Student: The site on this target, a phosphotransferase system EIIB component type 2/3 domain-containing protein from Erysipelotrichales, mixes positive charges, exposed hydrophobic side chains and small polar groups. How does one binder surface accommodate all three?

The target sequence is: MKKVIVACGNGVATSQTVAFRINRMLEKENITNVRVEAVNLRSLQRELHGALAYIDITNSHMDYGIPTVNGLAFLSGEHKEEAFQELIKIIKNR

The starting design, a 91-residue minibinder, is: SLEMELKEFMEESKGLSSQEYAERALEAFKQMVAEAENGSYEEYIDAIEDGLIFFSLLILKSDLSDEEKKKYQARGMALFNYYIAELKARQ

Here is the predicted structure of the unmutated complex.
Amino acid sequence: MKKVIVACGNGVATSQTVAFRINRMLEKENITNVRVEAVNLRSLQRELHGALAYIDITNSHMDYGIPTVNGLAFLSGEHKEEAFQELIKIIKNR
Amino acid sequence: SLEMELKEFMEESKGLSSQEYAERALEAFKQMVAEAENGSYEEYIDAIEDGLIFFSLLILKSDLSDEEKKKYQARGMALFNYYIAELKARQ
Repeated sequence: MKKVIVACGNGVATSQTVAFRINRMLEKENITNVRVEAVNLRSLQRELHGALAYIDITNSHMDYGIPTVNGLAFLSGEHKEEAFQELIKIIKNR
Repeated sequence: SLEMELKEFMEESKGLSSQEYAERALEAFKQMVAEAENGSYEEYIDAIEDGLIFFSLLILKSDLSDEEKKKYQARGMALFNYYIAELKARQ
């Protein structure tokens, strides 16, 4: 099981909802070997170990050394398909 | 747009106490789900997701203390989980 990480400092529900939304989109595409996990920011550095990608919903501009997808699209719903296709490209290249 | 809806809600909520604002936000979540209950399975689950996101962002934008924000976020999350469990039980 490959993991993708999303995190936020407040609003744990925000990151958990984004994770739920993306996992539902992955399921619709029959991608079962990847799971998006919501974590708190205090755990982020530890949870990024071995992670395939990071979904950024904080607009932090931090470089974690792994592929990063703009996750704000999954909050707004606008352009979420475009952001999802970016994630798919990362999954296929790894 | 989500940003326009958030701004409209906040403008309409001027004059409410922080608690009244938070309770109104929770009721908006419930209403979004209720309005979709006769739609397709996909429309219903989209409404549950959108409702929690809308509620969560309204709470984060509030002047509630960090502790009260955590309490309302937990209430929203519990309601979300209730709707998802109810929906899965029907399949």

Tutor: We can take it round by round, comparing each variant with the working design, the best one so far. All structures and effects here come from computational prediction, and none is measured.

Student: The binder's Glu3, in helix 1, has no steady contact with the target. Does the E3F variant weaken or strengthen the association?

Tutor: It is predicted to do neither, so the starting design stays. Phe3 finds no lasting partner either, which probably explains the indifference.

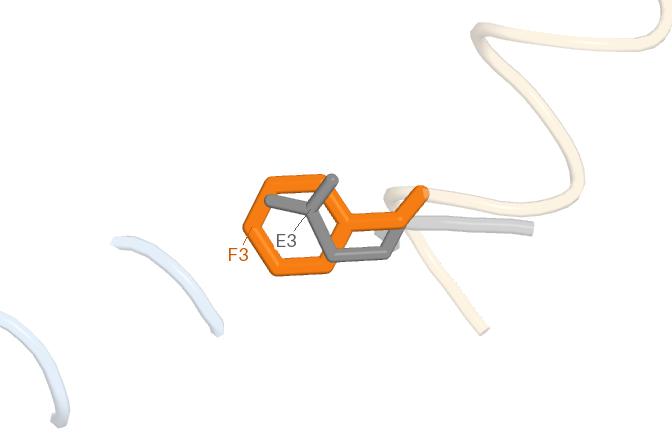
The E3F site has no target residue near enough to draw; close-ups show the old side chain in gray, the new in orange and target residues in blue. Throughout, dashed lines are the polar contacts of just the one model drawn; the description keeps to bonds found in a majority of the models.

Student: Glu42, in binder helix 3, forms salt bridges with the target's Arg24 and Lys28. Would E42R strengthen the binder's grip?

Tutor: No, the predicted grip is far weaker, and Glu42 stays. The variant cannot be placed reliably on the target. Putting a positive charge opposite two others likely turns attraction into repulsion.

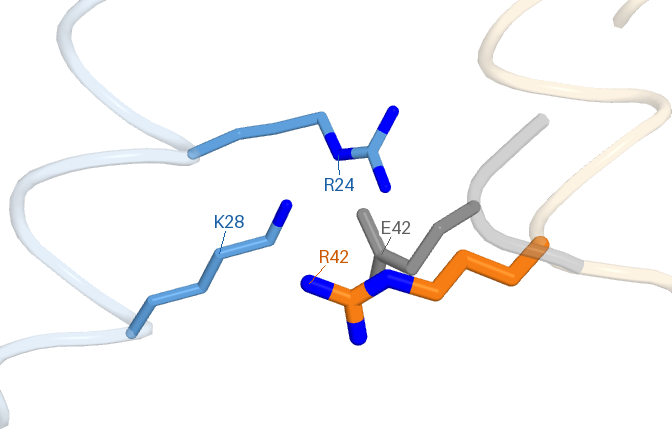
E42R is shown with target Arg24 and Lys28.

Student: One turn along, the binder's Ile45 rests against target Phe20 and Arg24. Could I45V give a tighter hold?

Tutor: Yes, the modelled hold is tighter, and I45V enters the working design. Val45 keeps only the Arg24 contact, but binder Glu49 now meets target Thr17, and binder Gln73 hydrogen-bonds to the backbone of target Ala13. Trimming one carbon may let the helices settle more comfortably.

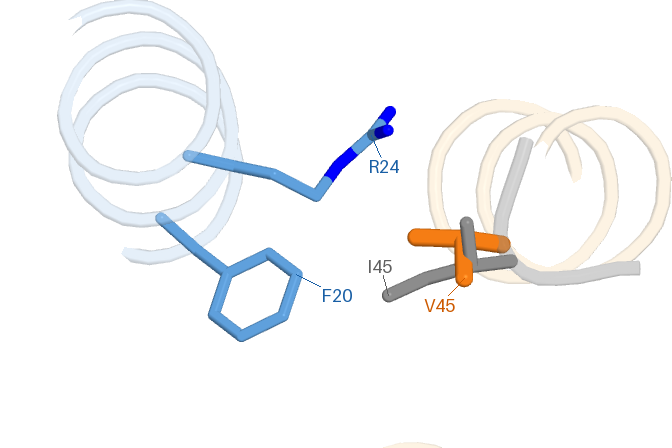
I45V is shown with target Phe20 and Arg24.

Student: Ile53, also in binder helix 3, lies against target Thr17 and Leu75. Does I53L weaken or strengthen the association?

Tutor: It weakens the predicted association greatly, so Ile53 stays. No dependable binding arrangement emerges. Leucine has the same atoms but branches farther from the backbone, which suggests that this spot is sensitive to shape as well as greasiness.

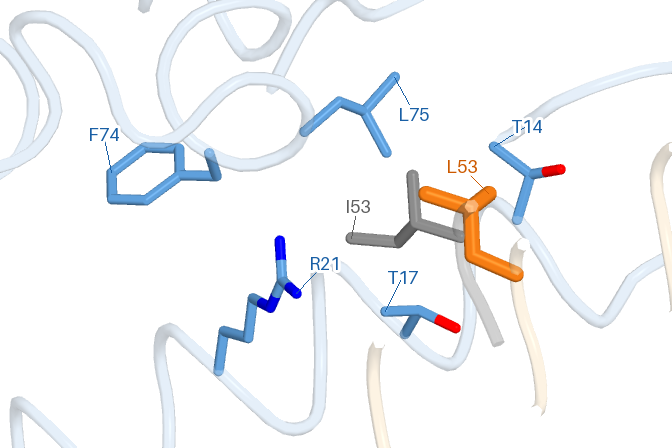
I53L is shown among target Thr14, Thr17, Arg21, Phe74 and Leu75.

Student: In binder helix 4, Met77 touches target Ala13 and Gln16. Would M77T strengthen the grip?

Tutor: No, the computed grip weakens, and Met77 is kept. Thr77 only grazes those residues, and binder Gln73 loses its hydrogen bond to the target's Ala13 backbone. Threonine is probably too short to span a gap that the long, flexible methionine fills.

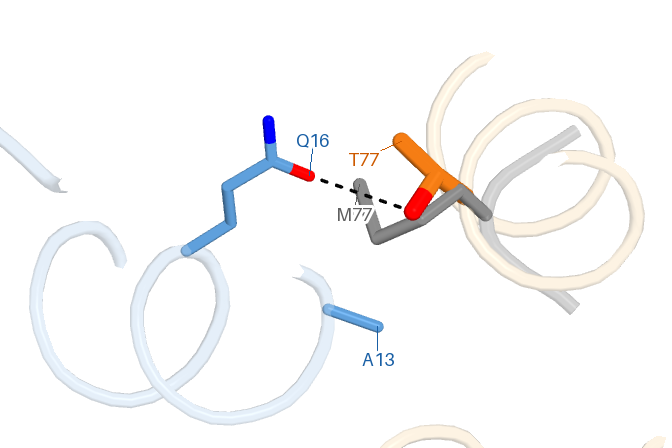
M77T is shown with target Ala13 and Gln16.

Student: Leu52, in binder helix 3, also presses on target Ala13. Could L52G give a tighter hold?

Tutor: Yes, a far tighter one is predicted, and L52G joins the working design. Gly52 scarcely reaches target Thr17, but binder Ser56 now sits against target Ala13, and binder Leu2 against target Leu75 and Ser76. Some contacts go, including those that binder Glu49 and Gln73 gained with I45V. Leucine's hydrophobic bulk may fit poorly here, so that removing it lets the binder reseat.

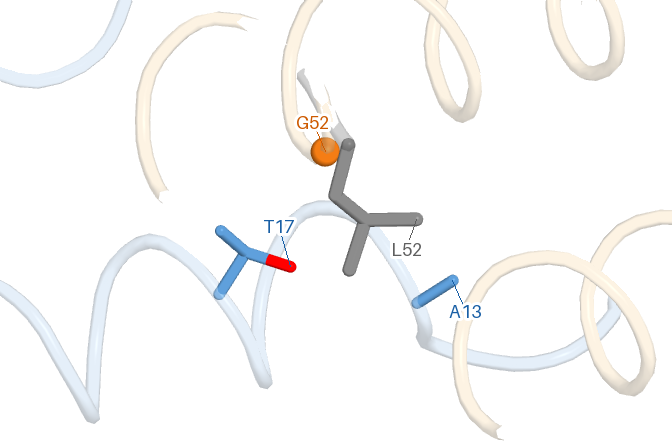
L52G is shown with target Ala13 and Thr17.

Student: Besides Leu2 on target Leu75 and Ser76, the binder has Asp66 hydrogen-bonded to target Asn10. Its Glu49 lies against target Phe20 and Arg21, with salt bridges to Arg21 and Arg24. Does L2I/E49D/D66P weaken or strengthen the association?

Tutor: It weakens it greatly in the prediction, and none of these substitutions is kept. Asp49 retains the same partners, but Ile2 hardly reaches its pair, and Pro66 has no steady contact. Binder Gln73 also loses a hydrogen bond to the backbone of target Gly11. Lost packing and hydrogen bonds could both matter, but this round cannot apportion the blame.

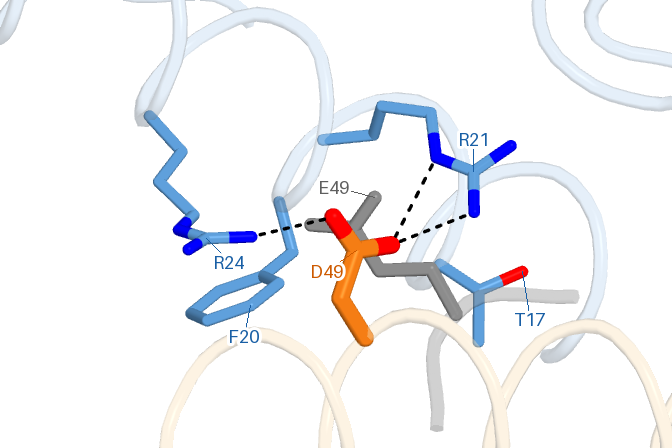
E49D is shown with target Thr17, Phe20, Arg21 and Arg24.

Student: Lys70, in binder helix 4, leans on target Asn10 and sits near another positive charge, the target's Arg42. Would K70N strengthen the grip?

Tutor: No, the grip is expected to weaken, so Lys70 remains. Asn70 hydrogen-bonds to target Asn10, but binder Asp66 stops doing so. Among other gains and losses, binder Leu2 leaves target Leu75. Lysine's packing may be worth more than relief from the nearby charge.

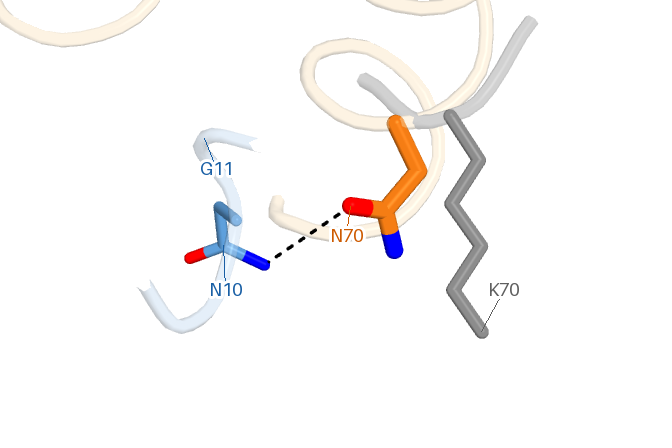
K70N is shown with target Asn10 and Gly11.

Student: What about changing only Leu2, where binder helix 1 meets target Leu75 and Ser76? Could L2T give a tighter hold?

Tutor: No, the predicted hold is looser, and Leu2 stays. Thr2 merely brushes both residues, while binder Leu57 shifts from target Thr14 to Leu75. Isoleucine also made little contact here, so leucine's reach seems to suit this patch better than a side chain branching next to the backbone.

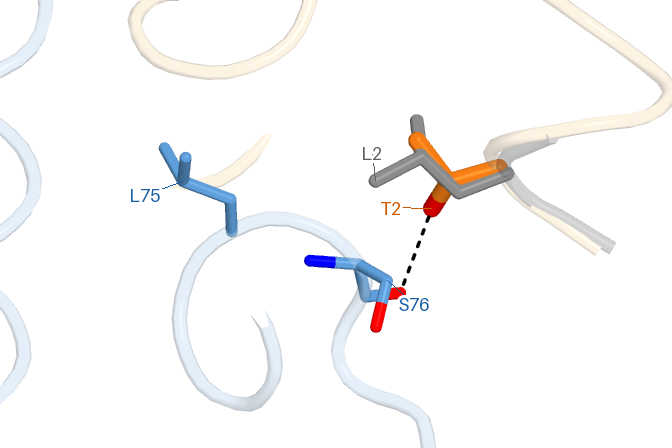
L2T is shown with target Leu75 and Ser76, with the old binder laid onto the new pose.

Student: In the working design, Ile53 now touches target Val18 as well as Thr17 and Leu75. Does I53V weaken or strengthen the association?

Tutor: It sharply weakens the computed association and is dropped. Val53 still touches target Thr17 and Leu75 but misses Val18, and binder Leu2 slips off Leu75. Valine keeps isoleucine's branching with one carbon fewer, so it probably underfills this hydrophobic spot.

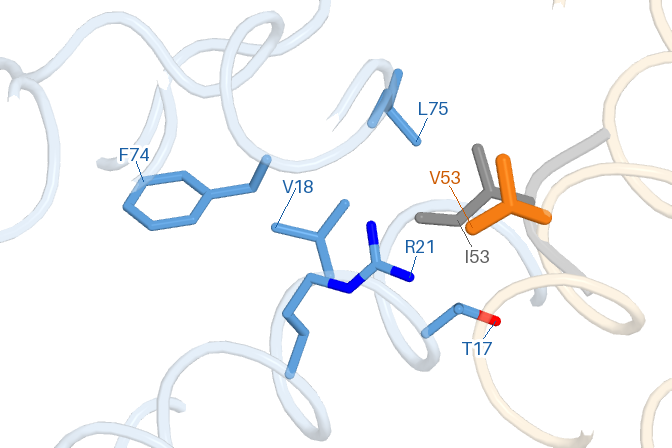
I53V is shown among target Thr17, Val18, Arg21, Phe74 and Leu75.

Student: Phe80, in binder helix 4, nestles against target Thr17 and Phe20. Would F80R strengthen the grip?

Tutor: No, the modelled grip is much weaker, so Phe80 stays. The variant's position is too uncertain for contacts to be read. Arginine presumably sacrifices aromatic packing while bringing positive charge toward an already basic surface.

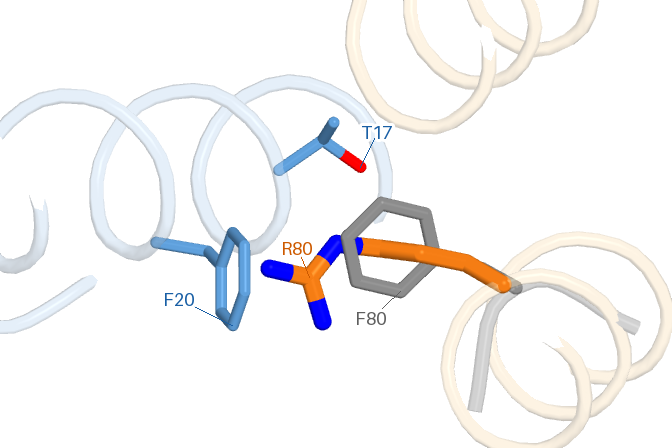
F80R is shown with target Thr17 and Phe20, with the variant laid onto the earlier design's pose.

Student: Binder Glu42 pairs with target Arg24 and Lys28, binder Val45 touches that same arginine, and binder Leu60 touches target Asn10. Could E42Y/V45Y/L60T give a tighter hold?

Tutor: No, a far looser hold is predicted, and the working design is unchanged. There is no trustworthy complex to inspect. Lost salt bridges, crowding by the tyrosines and shorter reach at position 60 are all plausible causes, but they cannot be separated.

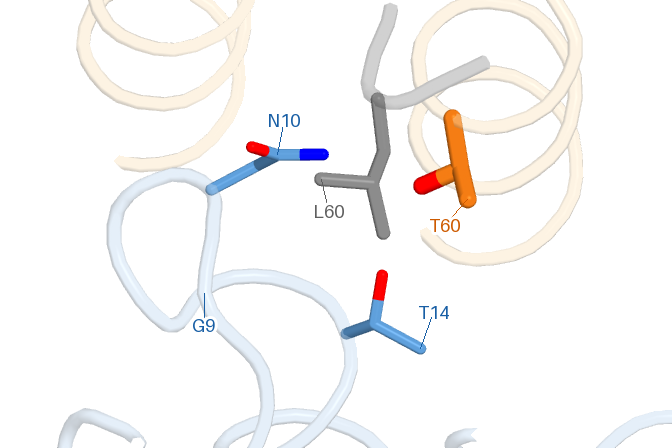
L60T is shown with target Gly9, Asn10 and Thr14.

Student: Back at binder Ile53, against target Thr17, Val18 and Leu75, does I53Y weaken or strengthen the association?

Tutor: It weakens the predicted association severely, and Ile53 again stays. The binder finds no convincing placement, perhaps because the large ring and its hydroxyl cannot be housed. Together with leucine and valine, this points to a need for both isoleucine's size and its shape.

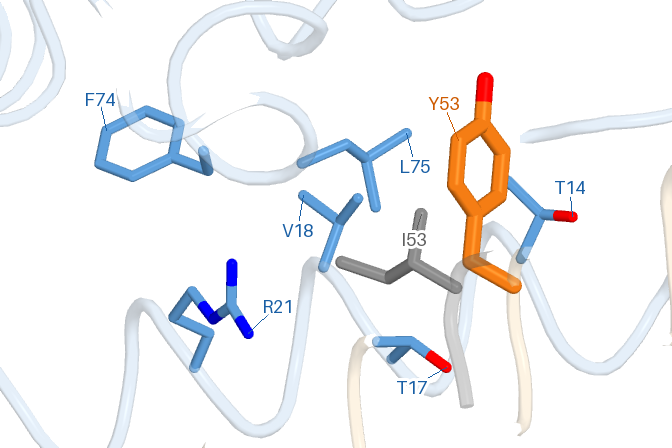
I53Y is shown among target Thr14, Thr17, Val18, Arg21, Phe74 and Leu75.

Student: Asp50, in binder helix 3, forms a salt bridge with target Arg21. Would D50T strengthen the grip?

Tutor: No, the computed grip is far weaker, so Asp50 is retained. Thr50 is neutral and makes only glancing contact with that arginine. The charge pair appears important even though binder Glu49 engages the same residue, and threonine's lower preference for helices may add to the cost.

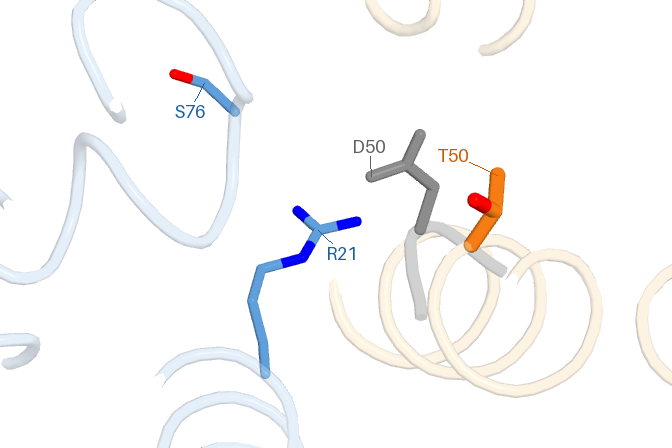
D50T is shown with target Arg21 and Ser76.

Student: Farther along that helix, Ser56 fits against target Ala13 and Thr14 and hydrogen-bonds to the latter. Could S56H give a tighter hold?

Tutor: No, the expected hold is looser, and Ser56 stays. His56 touches both residues but lacks the hydrogen bond, and binder Gln73 loses its bond to the backbone of target Gly11. A small hydroxyl probably suits this close approach better than a ring.

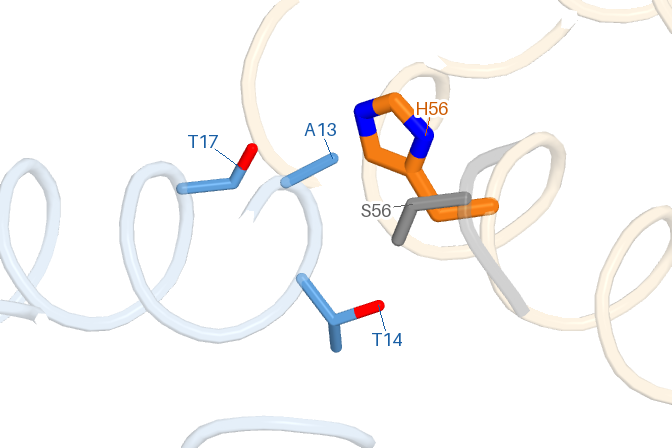
S56H is shown with target Ala13, Thr14 and Thr17.

Student: Gln19, in binder helix 2, has no steady target contact. Binder Glu42 bridges to target Arg24 and Lys28, and binder Gly52 just skims target Thr17. Does Q19H/E42D/G52N weaken or strengthen the association?

Tutor: It strengthens the predicted association, and this becomes the working design. His19 has no lasting contact, Asp42 keeps both salt bridges, and Asn52 hydrogen-bonds to target Thr17. Binder Asp66 and Lys70 now make backbone hydrogen bonds with target Asn10, replacing the earlier Asp66 bond. Asparagine may offer Thr17 a polar partner that neither leucine nor glycine provides, but no single substitution can be credited.

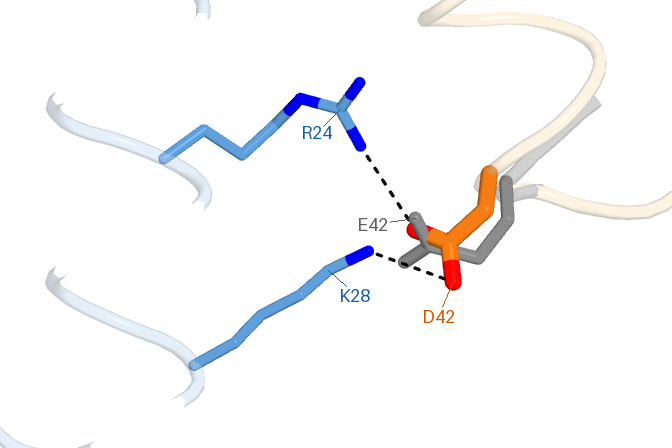
E42D is shown with target Arg24 and Lys28.

Student: Which design comes out best overall?

Tutor: That one, which carries Q19H/E42D/I45V/L52N relative to the start. Its predicted binding is far better than the starting design's, and its interface is modelled with confidence, though whether it really binds is unknown.

Its sequence is: SLEMELKEFMEESKGLSSHEYAERALEAFKQMVAEAENGSYDEYVDAIEDGNIFFSLLILKSDLSDEEKKKYQARGMALFNYYIAELKARQ

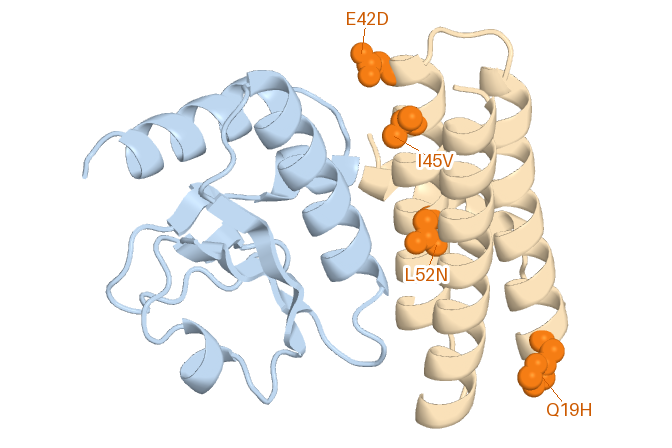
The whole final complex is shown with the target in pale blue, the binder in pale orange and the side chains that differ from the start as orange spheres.

Student: So what does this target want from a binder?

Tutor: The predictions favor an acidic stretch on helix 3, at binder positions 42, 46, 49 and 50, facing target Arg21, Arg24 and Lys28. Single substitutions support this at 42 and 50. They also favor closely fitted hydrophobic side chains: binder Ile53 near target Thr17 and Leu75, Phe80 on target Phe20, Met77 reaching target Ala13 and Gln16, and Leu2 on target Leu75 and Ser76.

Elsewhere on the binder, they prefer valine to isoleucine at 45, a small hydrogen-bonding serine at 56, and lysine to asparagine at 70. At 52 they prefer glycine to leucine, with asparagine doing well in combination. They argue against positive charge at 42 or 80, removing the acid at 50, shortening 2 or 77, and even conservative substitutions at 53.